# Side-chain preferences of an antibody Fv modelled against a PadR regulator

The target was a PadR family transcriptional regulator from Mogibacterium, possibly a single domain of it: MKNDKLSGNTEMLVLNLLNEKDMYGYEIIATLRQRSENVFDLKTGTLYPLLHQLEKKKYLKAYEQEVGGKRRKYYSITALGRAFVKEKELQWKVYMKAVNQVIDGK

The starting antibody Fv had these variable domains: VH: QVQLVQSGAEVKKPGSSVKVSCKTSGGTDDEYEINWVRQAPGQGPEWMGRVDFNDGDTNYAQKFQGRITITADKSTSTAYMELSSLTSEDTAIYYCARNDLGWGYGILDYWGQGTLVTVSS VL: QSVLTQPPSASGTPGQRVTISCSGSSSNIGKYYVNWYQHLPGTAPKLLMSSDDKRASGVPARFSGSKSGTSASLAISGLRSEDEADYYCASIDDSIGGLVFGGGTKLTVL

This is the structural model for those sequences.
């Protein structure tokens, strides 16, 4: 079942992965699938436009890397992007606590 | 040295379907998409849709939704595009083109030679 | 009409500089990268420029690309007879949910 609220926070999830290491776009898709046990099955047509927008917002920057004849475009989170992730994760934690209190009757 | 080779030209009657093949050779992985683009006489190119070769995911231009099917066969490195309910407006050269997903999205780095489809009564 | 607008033709003499414009909107060029393709009749189209201004492998330095706002431009300096071809711009477009192309520019070398 797709959770529309979690889908609406896709920027936070992508930036959080990049906070661990630089990744290229398809690697981000694969990592989200693995970590979420396929709950987040982001498609290329959704992810790559999002990456471009995050780059325009200066939350990411991109660079090329070539090893063994295969070139790839990697994304690196910026200081501005890290600040955004920190703020969004705090907001998400507050939201999830509130939701759980209603569901659990606490 | 990636190469895309398409099936040959076809002549079709209105109301029928066409299925064009596109075989990829010379690649080193399956992290790519095959896009289909057509060009009618006197017109610019028109994107029709794509298929992700790794997981088979598709996305179609709204104009073709309901009469286009794009598929991928990883075992033969071949993509297919089938267009149904043909009219004379579908007469065009149909191209397949590759997007290397390690590089980005929407960048068509290798193209097939084109397949002329003529729809006439 | 094509979603992206290009002049239908352009011309120049050998050694000159020619530019080919590509006009779009906030739903495509204003939001996404522009790519350029060269098409010699009877051959497969060829990637010429990617990501606004990056030349594809093997493309001479006399080709350059730029973007400003919702418009892009391809420039060819030191024009040569082998540059005679059709040129297409392309981008992602939110309305289509995929790729859009210009109508193409036929470049003639006089």
């Amino acid at each position: 079942m797709k959770n529309d609220k979690l889908s609406g926070n896709t920027e936070m999830l992508v930036l959080n992965l990049l906070n661990e290491k630089d990744m290229y776009g398809y690697e981000i898709i694969a990592t989200l699938r693995q970590r979420s046990e396929n709950v987040f099955d982001l498609k290329t047509g959704t992810l790559y436009p999002l990456l471009h927008q995050l780059e325009k917002k200066k939350y990411l920057k991109a660079y090329e890397q070539e090893v063994g004849g295969k070139r790839r475009k990697y994304y690196s989170i910026t200081a501005l992007g890290r600040a955004f992730v920190k703020e969004k994760e705090l907001q998400w934690k507050v939201y999830m606590k509130a939701v759980n209190q209603v569901i659990d009757g606490k | 040295q990636v190469q895309l080779v398409q099936s040959g030209a076809e002549v079709k009657k209105p109301g029928s379907s066409v299925k064009v093949s596109c075989k990829t050779s010379g690649g080193t992985d399956d992290e790519y998409e095959i896009n289909w683009v057509r060009q009618a006489p006197g017109q610019g190119p028109e994107w029709m849709g794509r298929v992700d070769f790794n997981d088979g995911d598709t996305n179609y231009a709204q104009k073709f939704q309901g009469r286009i099917t794009i598929t991928a066969d990883k075992s033969t490195s071949t993509a297919y595009m089938e267009l149904s309910s043909l009219t004379s407006e579908d007469t065009a050269i149909y191209y397949c083109a590759r997007n290397d997903l390690g590089w980005g999205y929407g960048i068509l780095d290798y193209w097939g030679q084109g397949t002329l489809v003529t729809v006439s009564s | 009409q094509s979603v992206l607008t290009q002049p239908p033709s352009a011309s120049g003499t050998p050694g000159q500089r020619v530019t080919i414009s590509c006009s779009g909107s906030s739903s495509n060029i204003g939001k996404y990268y522009v790519n350029w393709y060269q098409h010699l009749p009877g051959t497969a189209p060829k990637l010429l420029m990617s990501s606004d201004d990056k030349r594809a492998s093997g493309v001479p330095a006399r080709f350059s690309g730029s973007k400003s706002g919702t418009s892009a431009s391809l420039a060819i300096s030191g024009l040569r007879s082998e540059d005679e071809a059709d040129y297409y711009c392309a981008s992602i477009d939110d309305s289509i949910g995929g790729l859009v192309f210009g109508g193409g520019t036929k470049l003639t070398v006089l």

The site combined helical target residues (Y26, R33, T44, G45, Y48, P49, H52), loop residues (Y24, K43) and a basic stretch of strand from K70 to K73. Residues are numbered sequentially along each chain, not by an antibody scheme. All structures and outcomes were computed predictions, and none was measured in a laboratory. Each variant was compared with the baseline, the best design up to that point.

## 1. Light-chain G97→V

G97, in CDR-L3, had no stable contact with the target. The variant ranked level with the baseline and was not kept. Valine made no lasting contact either.

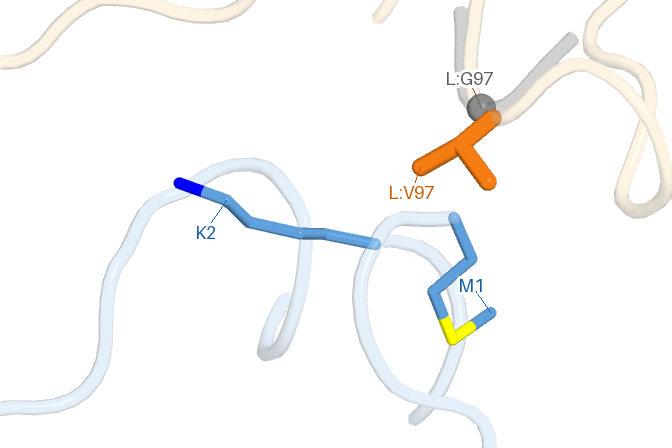
Light-chain G97→V near target M1 and K2, with the old side chain gray, the new one orange and target residues blue. Throughout, dashed lines are the polar contacts of just the one model drawn; the discussion ignores those that don't recur across predictions.

## 2. Heavy-chain Y105→W + light-chain S95→D

Y105, in CDR-H3, lay against target T44, G45 and Y48, while S95 was outside the interface. The predicted effect was neutral. Tryptophan covered target G45, Y48 and P49 but left T44, and D95 found no partner. Light-chain backbone hydrogen bonds to target Q53 and K56 disappeared, perhaps offsetting any gain.

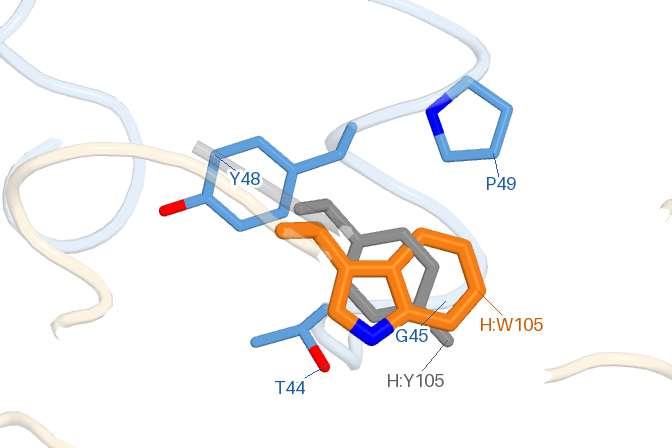
Heavy-chain Y105→W with target T44, G45, Y48 and P49.

## 3. Heavy-chain R50→K + D100→W

R50 hydrogen-bonded to target T44, and D100 formed a salt bridge with target K70. This pair ranked lower. The Fv shifted, leaving lysine grazing target T44 and G45 and tryptophan against R71. Heavy-chain D29 also lost its bridge to target K70. The lost polar pairings probably mattered, though neither swap was tested alone.

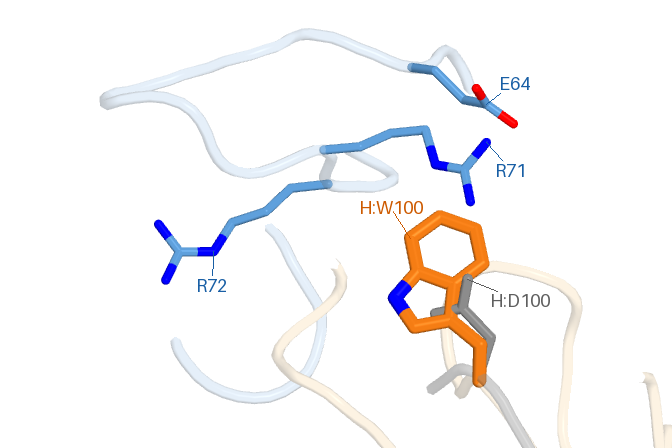
Heavy-chain D100→W with target E64, R71 and R72, the old binder overlaid on the new pose.

## 4. Heavy-chain Y105→W + light-chain I96→D

Y105 again started against target T44, G45 and Y48, and I96 in CDR-L3 had no consistent partner. The variant scored above the baseline and replaced it. This time tryptophan reached target P49 while retaining all of tyrosine's partners, and D96 made no stable contact. The broader ring may suit this patch, but since it brought no gain in variant 2, the credit belongs to the pair.

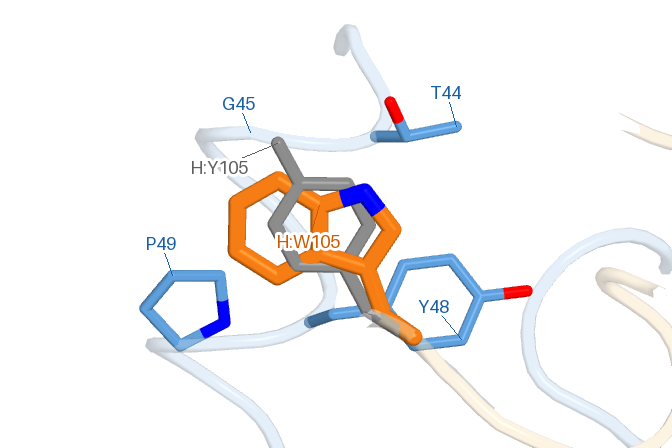
Heavy-chain Y105→W beside target T44, G45, Y48 and P49.

## 5. Light-chain G97→V

In the new baseline, G97 still stood clear of the target. The ranking was essentially unchanged. Valine brushed target G45 and P49, while light-chain Y32 lost its contact with P49 and light-chain Y33 its hydrogen bond to K73.

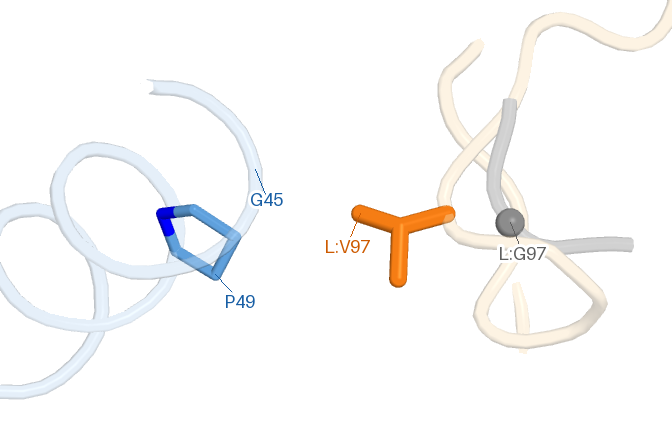
Light-chain G97→V with target G45 and P49.

## 6. Heavy-chain N54→M

N54, in CDR-H2, both rested on target Y26 and hydrogen-bonded to it. The swap scored on a par with the baseline and was set aside. Methionine kept only the packing, suggesting that this hydrogen bond was dispensable.

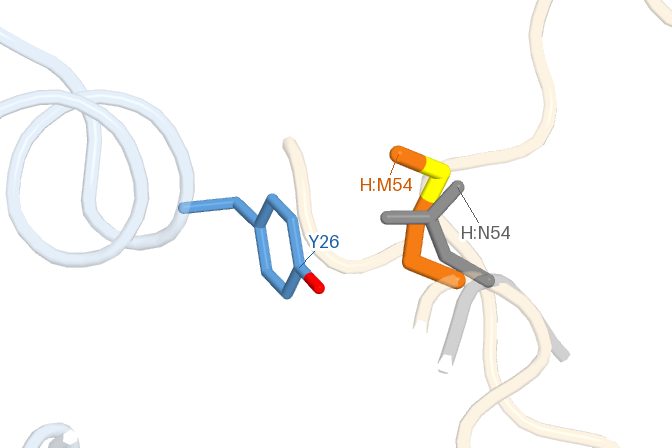
Heavy-chain N54→M with target Y26.

## 7. Heavy-chain G102→M

G102, in CDR-H3, made a backbone-to-backbone hydrogen bond with target K73. The predicted effect was negative. Methionine kept that bond and added packing on target Y24 and R72, but heavy-chain D29 and D100 lost their bridges to R72 and K70, respectively. The added bulk may have disturbed the neighbouring charge pairs.

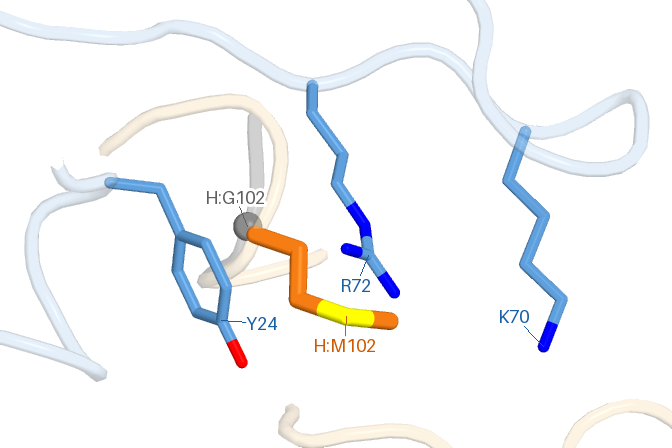
Heavy-chain G102→M with target Y24, K70 and R72.

## 8. Heavy-chain W105→R + light-chain Y33→V

W105 spanned target T44, G45, Y48 and P49, while light-chain Y33 lay on target H52 and hydrogen-bonded to K73. The variant ranked far lower. Arginine retained only target Y48, valine had no stable contact, and heavy-chain E33 came away from T44. Removing both rings probably stripped out much of the close packing, although their shares cannot be separated.

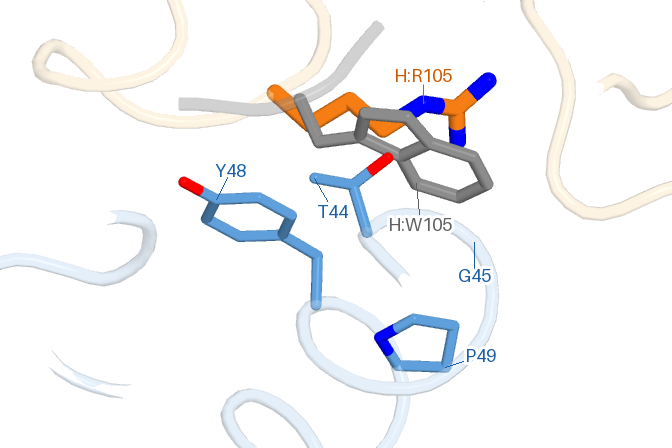
Heavy-chain W105→R with target T44, G45, Y48 and P49.

## 9. Heavy-chain D29→M

D29, in CDR-H1, formed salt bridges with target K70 and R72. Methionine here scored below the baseline. It made no lasting contact, and heavy-chain D100 switched from target K70 to R72. This basic strand seemed to need the carboxylate, which a neutral side chain could not replace.

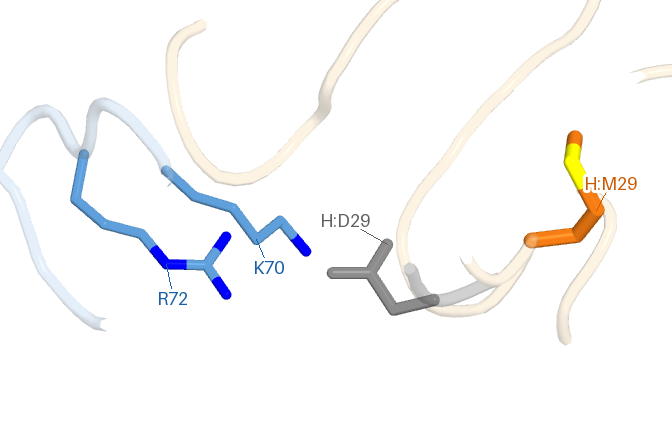
Heavy-chain D29→M with target K70 and R72.

## 10. Heavy-chain D52→N + light-chain D93→G + S95→D + G97→V

D52 hydrogen-bonded to and leaned on target Y26, whereas the CDR-L3 residues had no stable contacts. The combination ranked higher and became the baseline. Asparagine preserved the hydrogen bond without the charge, and the light-chain replacements remained out of steady contact. These contacts do not explain the gain, and no single swap can claim it.

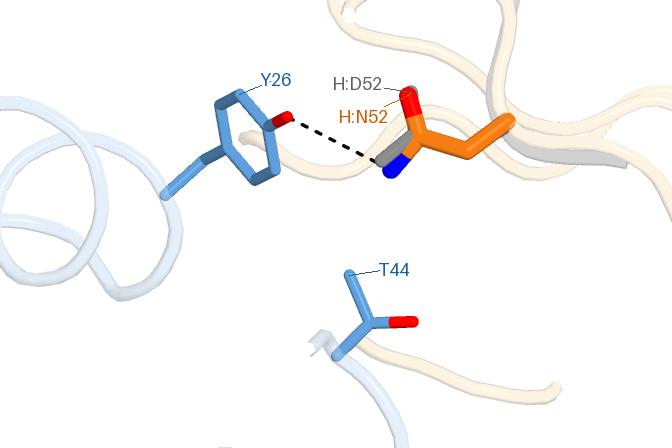
Heavy-chain D52→N with target Y26 and T44.

## 11. Heavy-chain D29→E + E33→D + L101→F + light-chain K31→N

D29 bridged to target K70 and R72, and E33 hydrogen-bonded to T44. L101 packed against target Y26, T44 and Y48, its backbone bonding to Y48, while the K31 backbone bonded to H52 and K56. The predicted effect was strongly negative.

The Fv moved, E29 lost the bridges, and D33 only skimmed target T44. F101 kept its packing and N31 rested on target K56, but both lost their backbone bonds. Although the acidic swaps conserved charge, they altered reach, which may have contributed.

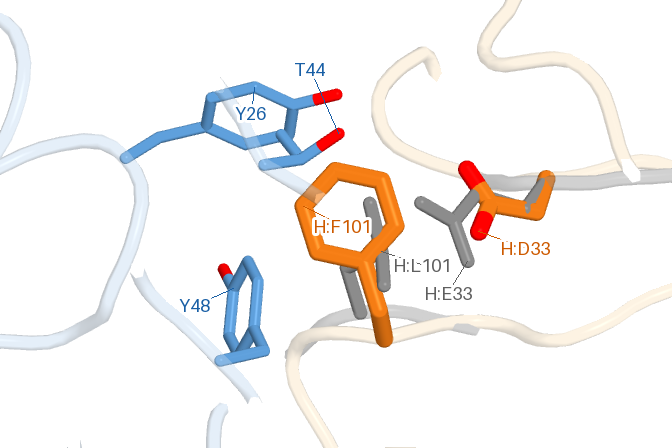
Heavy-chain L101→F + E33→D with target Y26, T44 and Y48, the old binder overlaid on the new pose.

## 12. Heavy-chain F53→M + N54→D

F53 had no stable partner, and N54 packed and hydrogen-bonded against target Y26. The variant tied with the baseline, which was retained. M53 stayed out of contact, and aspartate reproduced asparagine's interactions, consistent with a tolerant position 54.

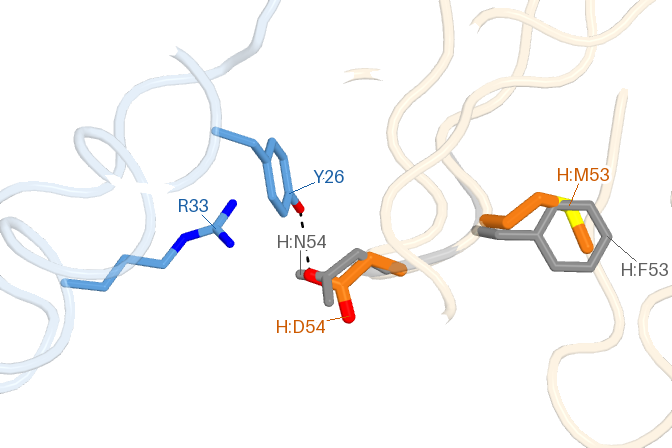
Heavy-chain N54→D + F53→M with target Y26 and R33.

## 13. Heavy-chain N52→E

N52 hydrogen-bonded to target Y26. The swap scored far below the baseline. Glutamate kept the bond and packed on Y26, but heavy-chain N54 lost its packing there, and heavy-chain E33 and W105 each lost an interaction with target T44. Because aspartate had been accommodated earlier, extra length was a likelier cause than charge alone.

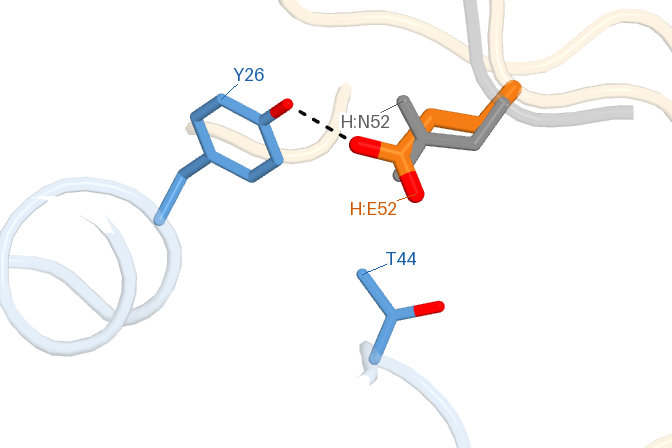
Heavy-chain N52→E with target Y26 and T44.

## 14. Heavy-chain D55→W + D57→A

D55, in CDR-H2, formed salt bridges with target R33 and K43, despite lying near the like-charged D41. D57 rested against target K43. This variant ranked much lower. Tryptophan packed on target Y26, I29 and R33, while alanine had no lasting contact. Hydrophobic contact apparently could not make up for removing both acids beside these basic residues.

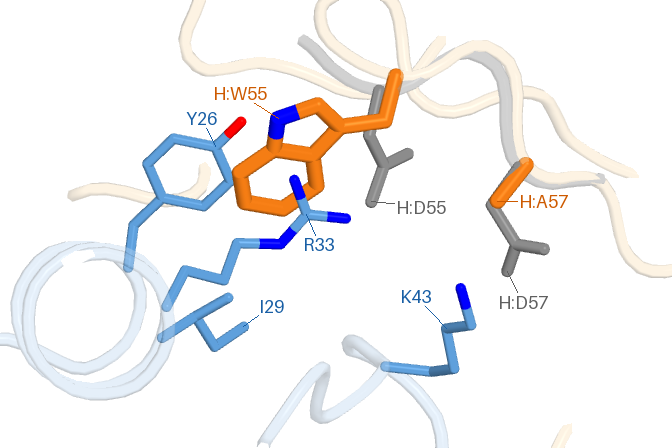
Heavy-chain D55→W + D57→A with target Y26, I29, R33 and K43.

## 15. Heavy-chain D55→V + light-chain D96→Y

D55 bridged to target R33 and K43, and D96 only grazed target G45. The predicted effect was negative. Valine made marginal contact with target Y26 and R33, and tyrosine settled on P49. Heavy-chain D57 gained a bridge to target K43, which might explain why the drop was smaller than in variant 14.

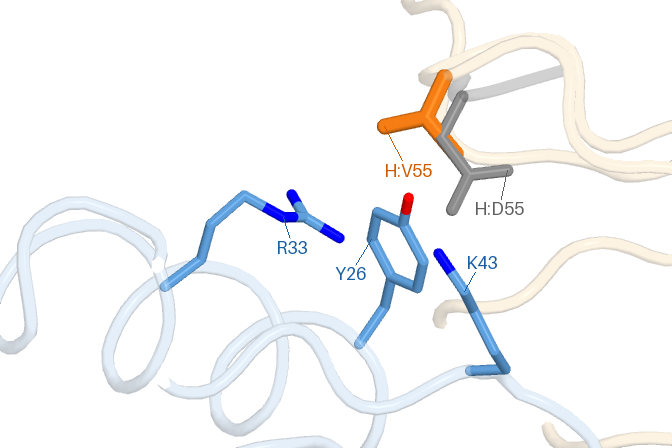
Heavy-chain D55→V with target Y26, R33 and K43.

## 16. Heavy-chain G104→M

G104, in CDR-H3, lightly touched target Y48. The variant scored above the baseline and was adopted. Methionine itself only brushed target K73, but heavy-chain W103 gained a hydrogen bond to E64 and light-chain D96 packed on P49. Other contacts, including the bridge from heavy-chain D100 to target K70, were lost. The benefit may have been indirect, through the loop's conformation.

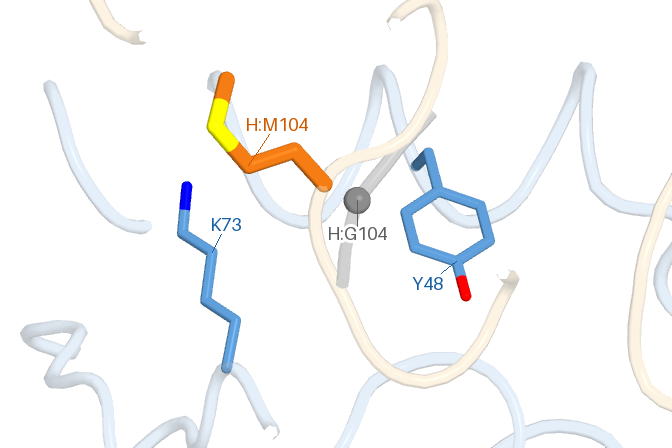
Heavy-chain G104→M with target Y48 and K73.

## The best design and what the target favors

Variant 16 was the best overall, ranking far higher than the start with a confidently predicted interface. It carried heavy-chain D52→N + G104→M + Y105→W and light-chain D93→G + S95→D + I96→D + G97→V.

Its sequence was: VH: QVQLVQSGAEVKKPGSSVKVSCKTSGGTDDEYEINWVRQAPGQGPEWMGRVNFNDGDTNYAQKFQGRITITADKSTSTAYMELSSLTSEDTAIYYCARNDLGWMWGILDYWGQGTLVTVSS VL: QSVLTQPPSASGTPGQRVTISCSGSSSNIGKYYVNWYQHLPGTAPKLLMSSDDKRASGVPARFSGSKSGTSASLAISGLRSEDEADYYCASIGDDDVGLVFGGGTKLTVL

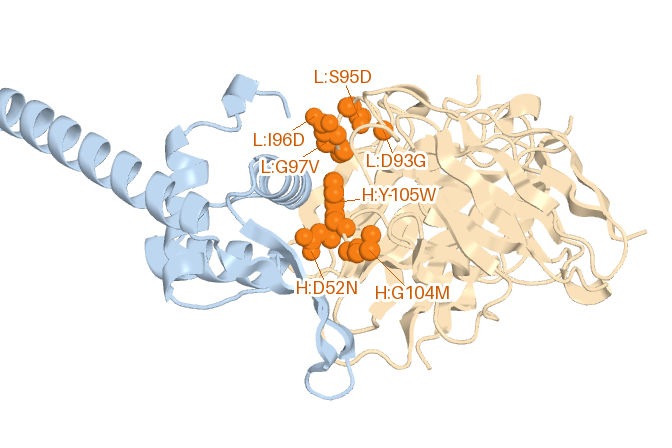
The final complex, with the target pale blue, the binder pale orange and side chains differing from the start as orange spheres.

The predictions favored acidic side chains facing the target's basic patches: heavy-chain D29 at K70, and D55 at R33 and K43. They also favored a large aromatic at heavy-chain 105 over target T44, G45, Y48 and P49, with L101 alongside and E33 reaching T44. Target Y26 suited a short polar residue at heavy-chain 52, preferably the asparagine of the final design, while position 54 was permissive. In CDR-H3, glycine was preferred at 102, whose backbone paired with target K73, and methionine at 104.

The models argued against glutamate at heavy-chain 52, bulk at 102, and hydrophobic replacements for the acids at 29 and 55. Removing the aromatics at heavy-chain 105 and light-chain 33 together was also disfavored. The evidence for positions 55, 101, 105 and both 33s came only from combined swaps and is less certain.